Mutating an antibody Fv against the E9imm peptide

The target was the E9imm peptide from Thermoactinomyces: MDKFIKSKEELIVTVRKLINVEFSEEEETEILSLLEKSVPDFKELMRLIYWSDNKLTPEEIVEKVLRYQPIIIPPPSDD

The starting Fv, with its heavy chain (HC) and light chain (LC) each numbered sequentially, was: VH: QVQLVQSGAEVKKPGASVKVSCKASGYISLLSLFQWVRQAPGQGLEWMGEILLVTGLAEYTENFKDRVTMTRDTSTSTVYMELSSLRSEDTAVYYCARSRRTEDGISLTDVWGQGTLVTVSS VL: DIQMTQSPSSLSASVGDRVTITCGASENIDNYLNWYQQKPGKAPKLLIYGADKLQDGVPSRFSGSGSGTDFTLTISSLQPEDFATYYCQNLRTPPYTFGQGTKVEIK

Backbone model:
């Protein structure tokens, strides 16, 4: 079904890789779709990455995005 | 190879609006930013704003904030710039340019459209 | 808004001359600065990005230097095809303002 980024730490790593241009063109579409499904405000995430006046760290970006709303990333399924 | 093809020249009356399109040919990353830059006859380059393809979020120069709207269609890799309430001083060539971010965080503005002349007759 | 001031506004030079164009930013922009060449009737062309990095396909006679507020574009030996107008652009924060341009003409 749909994949999600399951932890704050994994989200930070993914954002760091995006900022550092570590994804190939083939990977970009899937990674962007994954981020969109995994954060409460994807547009705000992308705005912070591209247009922040201060060069924010990946940790700061993720914390700002998650601070506005509860984490919407679904918990892992237990049986 | 990405090429940007803009819509054709337009002649408008003061008070009208114009919408210029900019279509990317070939593969283009959803992480692409498109800048809009205009150049009045005999003048320098003026940055109007830019739009991020994946989100449609845009940033505008203050001078244009009330008159410009940038939009995009990801399915056709096309961006649009609409300028309303046209004045004679809006006569210019309007360029779109694709930029993407390098690993150092620098915008690499590597592809430019051919330009679209908009003439506003007073 | 960050203001970008180029100097000189125009210059005349002979083929083979060393040409230097400067760009001053009204506040620190680190190395977030690009240089462009524009010939009459054509779109701008990227020459230098990040203050000092040469774009692919651009001849090595072009070089850029500087950081912070003071930047320089140098053409080590001017060629006939280099007669054009040159622009710097701030890319630190929006609006991504351009300098007013420097026109390089043949003497």
């Amino acid at each position: 079904m749909d994949k999600f980024i399951k932890s704050k730490e994994e989200l930070i790593v993914t954002v760091r890789k995006l900022i550092n241009v570590e994804f190939s063109e083939e990977e970009e579409t899937e990674i962007l779709s994954l981020l969109e499904k995994s954060v409460p405000d994807f547009k705000e995430l992308m705005r912070l990455i591209y247009w922040s006046d201060n060069k924010l760290t990946p940790e700061e970006i993720v914390e700002k995005v998650l601070r506005y709303q509860p984490i919407i990333i679904p918990p892992p399924s237990d049986d | 190879q990405v090429q940007l093809v803009q819509s054709g020249a337009e002649v408008k009356k003061p008070g009208a609006s114009v919408k210029v399109s900019c279509k990317a040919s070939g593969y283009i990353s959803l992480l692409s930013l498109f800048q809009w830059v205009r150049q009045a006859p005999g003048q320098g380059l003026e940055w109007m704003g830019e739009i991020l393809l994946v989100t449609g979020l845009a940033e505008y120069t203050e001078n244009f904030k009330d008159r410009v709207t940038m939009t995009r269609d990801t399915s056709t890799s096309t961006v649009y710039m609409e300028l309303s309430s046209l004045r004679s001083e809006d006569t210019a060539v309007y360029y779109c340019a694709r930029s993407r971010r390098t690993e150092d965080g620098i915008s690499l503005t590597d592809v430019w459209g051919q330009g679209t002349l908009v003439t506003v007759s007073s | 808004d960050i203001q970008m001031t180029q100097s000189p506004s125009s210059l005349s030079a002979s083929v083979g001359d060393r040409v230097t164009i400067t760009c001053g930013a009204s506040e620190n922009i680190d190395n977030y600065l690009n240089w462009y060449q524009q010939k009459p009737g054509k779109a701008p062309k990227l020459l230098i990005y990040g203050a000092d990095k040469l774009q692919d396909g651009v001849p090595s006679r072009f070089s850029g230097s500087g950081s912070g507020t003071d930047f320089t574009l140098t053409i080590s030996s001017l060629q006939p095809e280099d007669f054009a107008t040159y622009y710097c652009q701030n890319l630190r924060t929006p609006p991504y303002t351009f300098g007013q341009g420097t026109k390089v003409e043949i003497k």

Binding was never measured; all structures and outcomes here are computed predictions.

The predicted outcome for HC R101I + LC T93F, against the starting design as incumbent, was a loss. In CDR-H3, isoleucine settled against target Y50, which arginine had only grazed. In CDR-L3, phenylalanine kept threonine's contact with target D53, but neighbouring LC R92 lost its hydrogen bond to that residue's backbone. Either mutation could have been responsible.

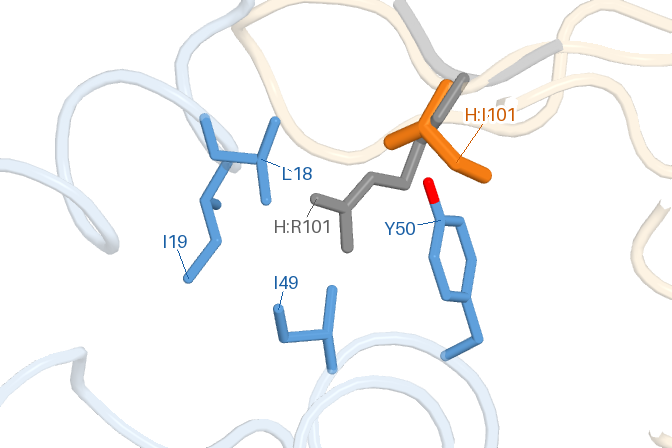
HC R101I near target L18, I19, I49 and Y50, with the old side chain gray, the new one orange and target residues blue. Here and below, any dashes link polar atoms that lie close in one sampled model; the text follows the consensus of the predictions, so the two can differ.

LC P94A left predicted affinity about where it was. This CDR-L3 proline had rested on target W51, whereas alanine made no lasting contact, and the LC R92 bond to target D53 vanished again. Both contacts therefore seemed dispensable.

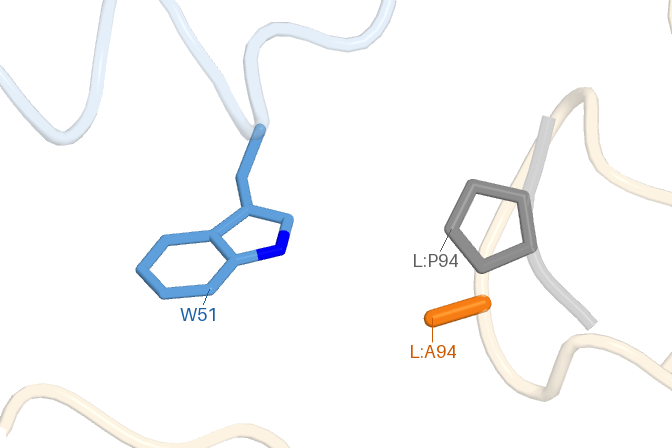
LC P94A beside target W51.

In the HC Y27F + HC L33D mutant, the modelled hold on the target was weaker. Within CDR-H1, phenylalanine preserved the contact with target E25, while aspartate kept only Y50 of the target Y50 and W51 pair that leucine had touched. Placing a charge against these rings was plausibly costly, though it was not tested alone.

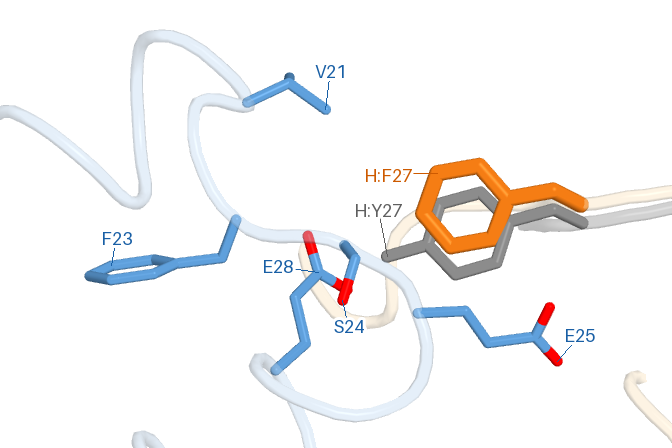
HC Y27F near target F23, E25 and E28, with the old binder laid onto the new pose.

The HC E50L + HC R101Y mutant's engagement with the target was predicted to fade. In CDR-H2, leucine still touched target W51 but could not replace glutamate's hydrogen bond to it. The new tyrosine lay against target I49 and Y50 and bonded to their backbone, yet HC L52 lost target M46. New hydrogen bonds evidently did not guarantee a net gain.

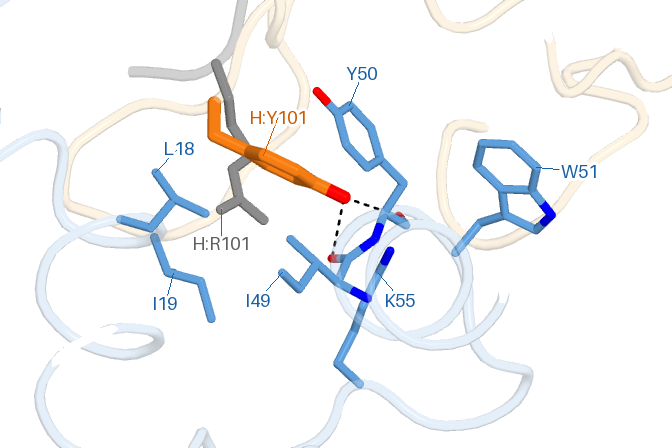
HC R101Y near target I49, Y50, W51 and K55.

Set against the incumbent, HC S32N was predicted to bind tighter. Neither serine nor asparagine at this CDR-H1 position made lasting contact with the target. However, the backbone of adjacent HC L31 gained a hydrogen bond to target Y50, while LC R92 lost its bond to target D53. The benefit may have come indirectly, through loop shape. This mutant became the incumbent.

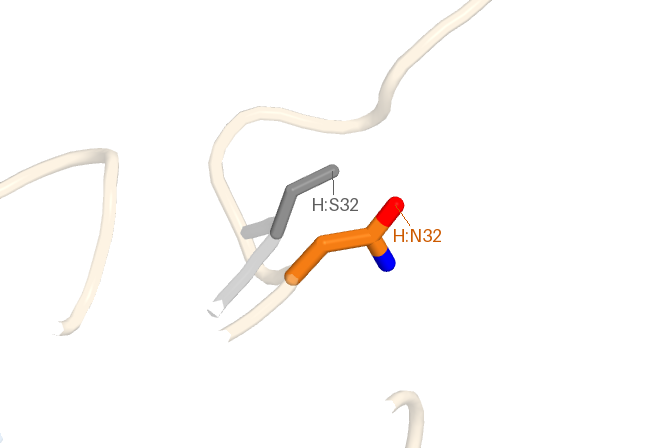
HC S32N, with no target residue close enough to draw.

For HC T55S, the computed outcome against the new incumbent was a loss. This CDR-H2 threonine had nestled against target F42, K43 and M46; serine only brushed the latter two, and the HC L31 bond to target Y50 disappeared. Threonine's extra methyl group probably filled useful space.

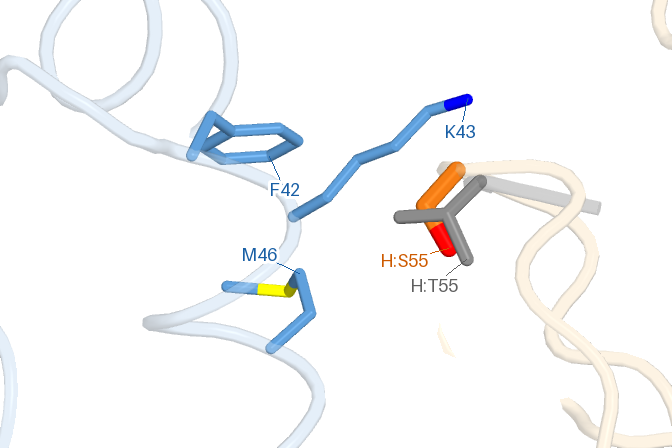
HC T55S beside target F42, K43 and M46.

LC R92K left expected affinity essentially as it stood. Arginine had by now only skimmed target D53 and K55. Lysine kept the positive charge and formed a hydrogen bond from its own backbone to target K55, without evident benefit.

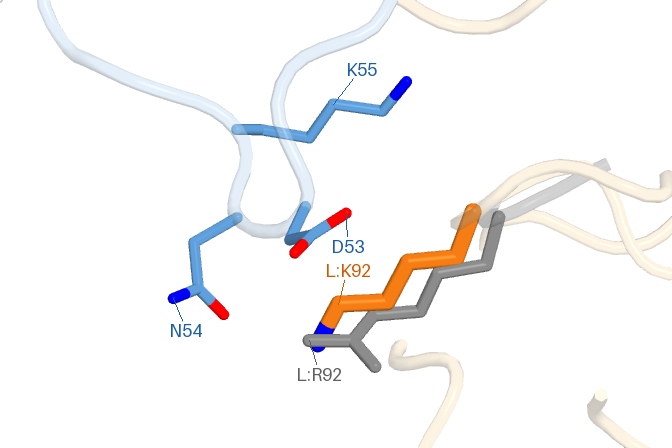
LC R92K near target D53, N54 and K55.

In the HC L31R + HC E103A mutant, the predicted hold was weaker. The CDR-H1 leucine had fitted among target L18, F23, E28 and L32. Arginine instead touched target E25 and formed a salt bridge with E28, giving up the hydrophobic contacts and the backbone bond to target Y50. Since position 103 in CDR-H3 hardly reached the target before or after, losing leucine was the likelier cause.

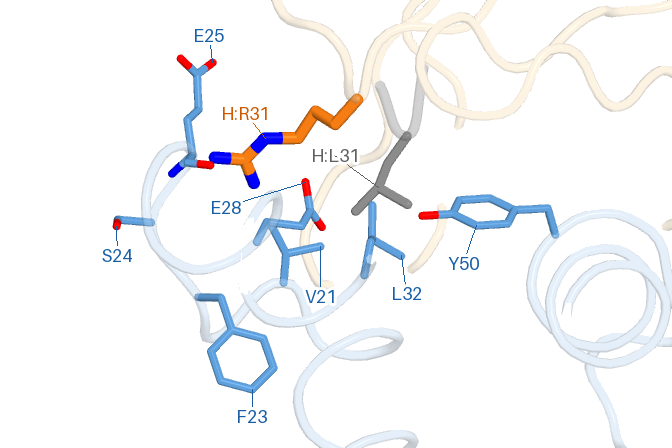
HC L31R near target F23, E25, E28, L32 and Y50.

The HC L52F mutant's engagement was predicted to fall sharply. In CDR-H2, leucine had sat against target M46, Y50 and W51; phenylalanine kept the aromatic pair but exchanged M46 for target L32. Meanwhile HC Y27, S29 and L30 lost their respective contacts with target E25, E28 and L32. The larger ring apparently shifted the fit enough to loosen CDR-H1.

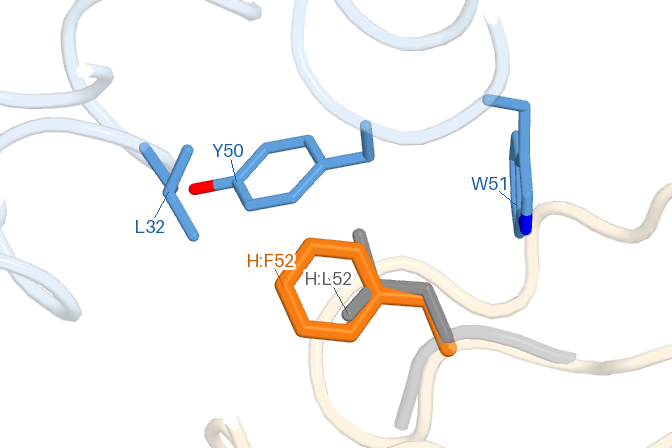
HC L52F near target L32, Y50 and W51, with the old binder laid onto the new pose.

Compared with the incumbent, HC L31Y + HC E59W was expected to bind far more weakly. It replaced both the leucine in the target's hydrophobic patch and a CDR-H2 glutamate that had touched target W51 and formed a salt bridge with target R47. The complex could not be modelled reliably, so crowding by the two large rings remained only a guess.

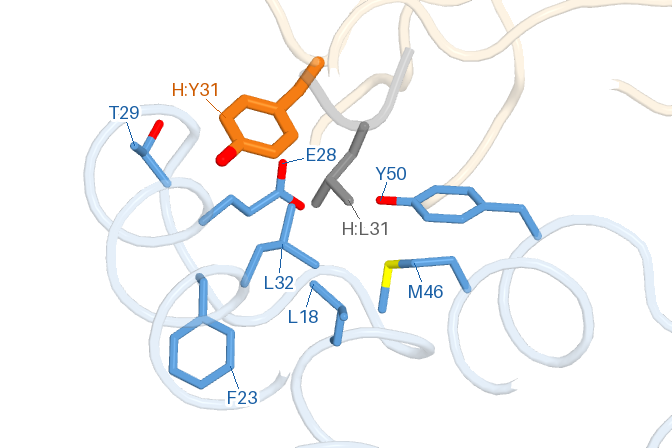
HC L31Y with target L18, F23, E28, L32 and Y50.

The predicted outcome for HC R101L + LC Y32M was a loss. Leucine kept the contact with target Y50 and removed a positive charge near target K55, but gave up arginine's hydrogen bond to the target I49 backbone. In CDR-L1, methionine met target K55 as tyrosine had. The missing bond or the missing aromatic ring may have outweighed any relief from repulsion.

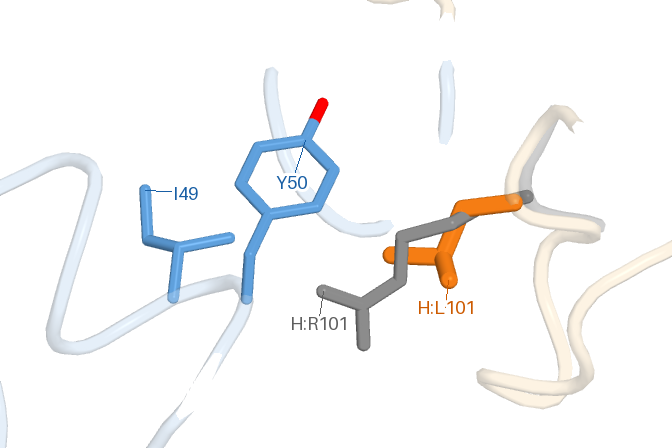
HC R101L beside target I49 and Y50.

HC E103M made no real difference to computed affinity. Methionine, like glutamate, only grazed target N20, suggesting that the negative charge contributed little here.

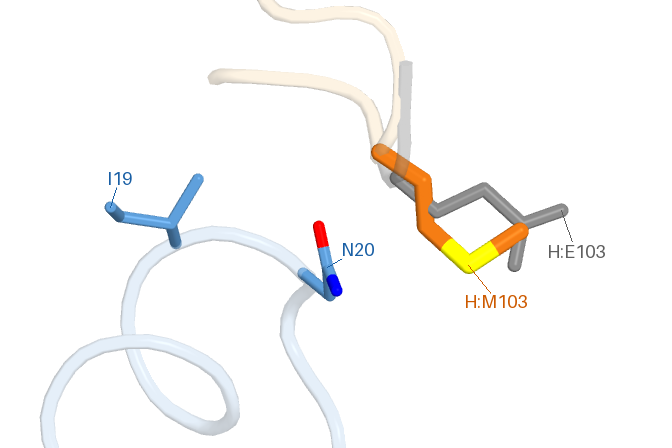
HC E103M near target I19 and N20.

In the HC E103L mutant, the modelled hold was also about the same. Leucine stayed at the fringe of target N20, where a branched hydrophobic side chain presumably had little surface to bury.

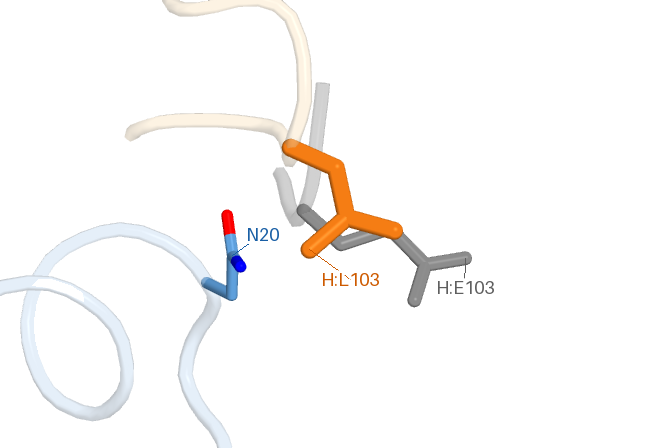
HC E103L near target N20.

The HC L57V + LC Y32F mutant's engagement was expected to weaken. In CDR-H2, leucine had spanned target K43, R47 and W51, and the shorter valine no longer reached R47. Phenylalanine in CDR-L1 touched target N54 instead of K55. HC L30 also lost target L32, and HC L31 its bond to target Y50, so the cost could not be traced to one site.

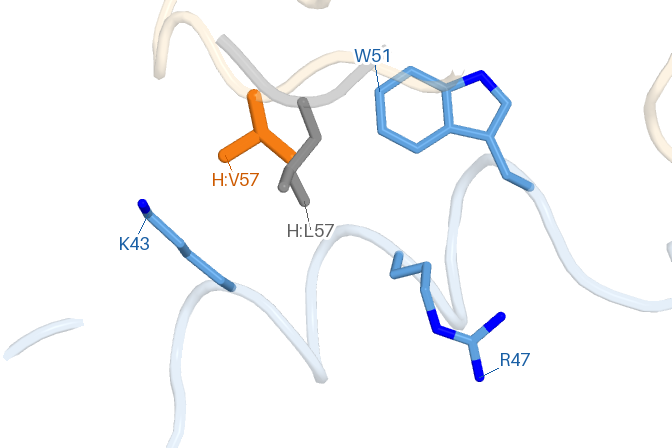
HC L57V beside target K43, R47 and W51.

Against the incumbent, HC E103Y + LC R92W was predicted to bind tighter. Tryptophan lay against target K55, which arginine had only skimmed, and bonded to it through its own backbone. Tyrosine merely brushed target N20, V21 and E22, while HC R101 gained a bond to the target I19 backbone. Because lysine at LC 92 had made the same backbone bond without benefit, tryptophan's broad ring was a plausible contributor, though never isolated. Both mutations were carried forward.

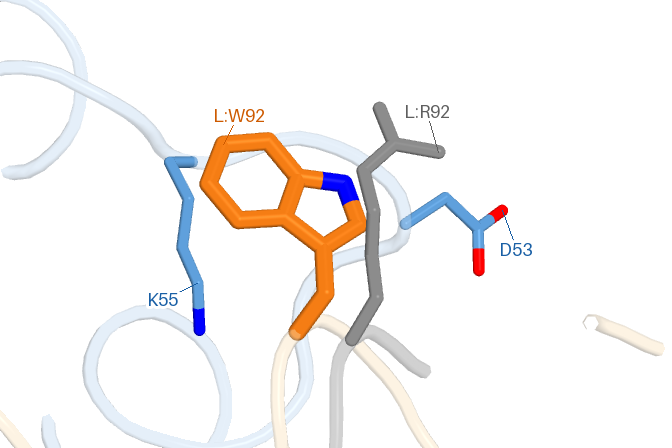
LC R92W beside target D53 and K55.

For HC L57Q + LC Y96R, the computed outcome against that incumbent was a gain. Glutamine gave up target R47, as valine had, but kept target K43 and W51 and added a hydrogen bond to the K43 backbone. In CDR-L3, arginine came only marginally into contact with target Y50 and W51, like tyrosine before it. Elsewhere, HC Y27 bonded to target E28, and HC R101 traded its bond to target I49 for bonds to target Y50 and the L18 backbone. This revised polar network may explain the gain, and both mutations joined the incumbent.

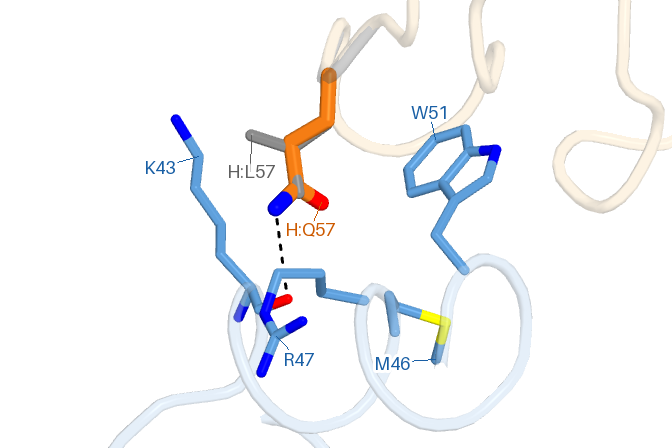
HC L57Q near target K43, M46, R47 and W51.

HC T102V + HC Y103N left predicted affinity roughly unchanged. Old and new residues at both CDR-H3 positions only skirted target N20 and V21, suggesting that the tyrosine was not essential. The incumbent stayed.

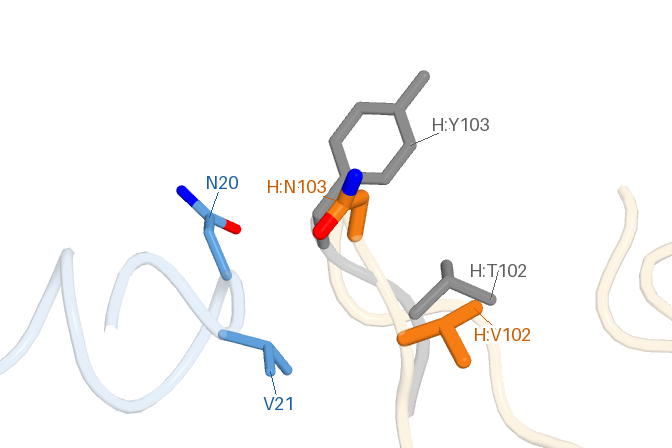
HC T102V + HC Y103N near target N20 and V21.

The best design overall carried HC S32N + HC L57Q + HC E103Y + LC R92W + LC Y96R. It had a confidently modelled interface and was predicted to bind far better than the start.

Its sequence was: VH: QVQLVQSGAEVKKPGASVKVSCKASGYISLLNLFQWVRQAPGQGLEWMGEILLVTGQAEYTENFKDRVTMTRDTSTSTVYMELSSLRSEDTAVYYCARSRRTYDGISLTDVWGQGTLVTVSS VL: DIQMTQSPSSLSASVGDRVTITCGASENIDNYLNWYQQKPGKAPKLLIYGADKLQDGVPSRFSGSGSGTDFTLTISSLQPEDFATYYCQNLWTPPRTFGQGTKVEIK

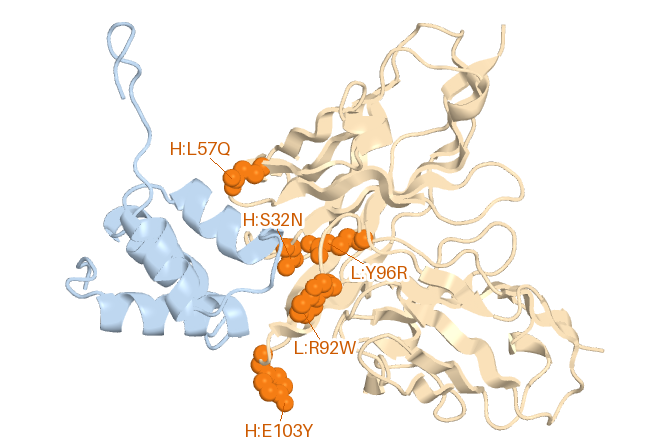
The final complex, with the target pale blue, the binder pale orange and side chains that differ from the start as orange spheres.

Taken together, the predictions favored a closely fitted hydrophobic core: leucine at HC 31 against target L18, F23 and L32, leucines at HC 33 and 52 against target Y50 and W51, and threonine at HC 55 against target F42, K43 and M46. Around it they favored hydrogen-bonding side chains, with HC Y27 and S29 reaching target E28, HC E50 reaching target W51, and HC Q57 and R101 reaching the target backbone. Aromatic residues at LC 32 and 92 met target K55. Asparagine at HC 32 helped without steady contact, whereas HC 102 and 103 seemed tolerant.

The clearest things to avoid, in the predictions, were enlarging HC 52 to phenylalanine and trimming HC 55 to serine. Charges at HC 31 or 33 and replacements of HC E50 or R101 were also disfavored, but those lessons, like the gains involving HC Q57, LC W92 and LC R96, came from paired mutations and were less certain.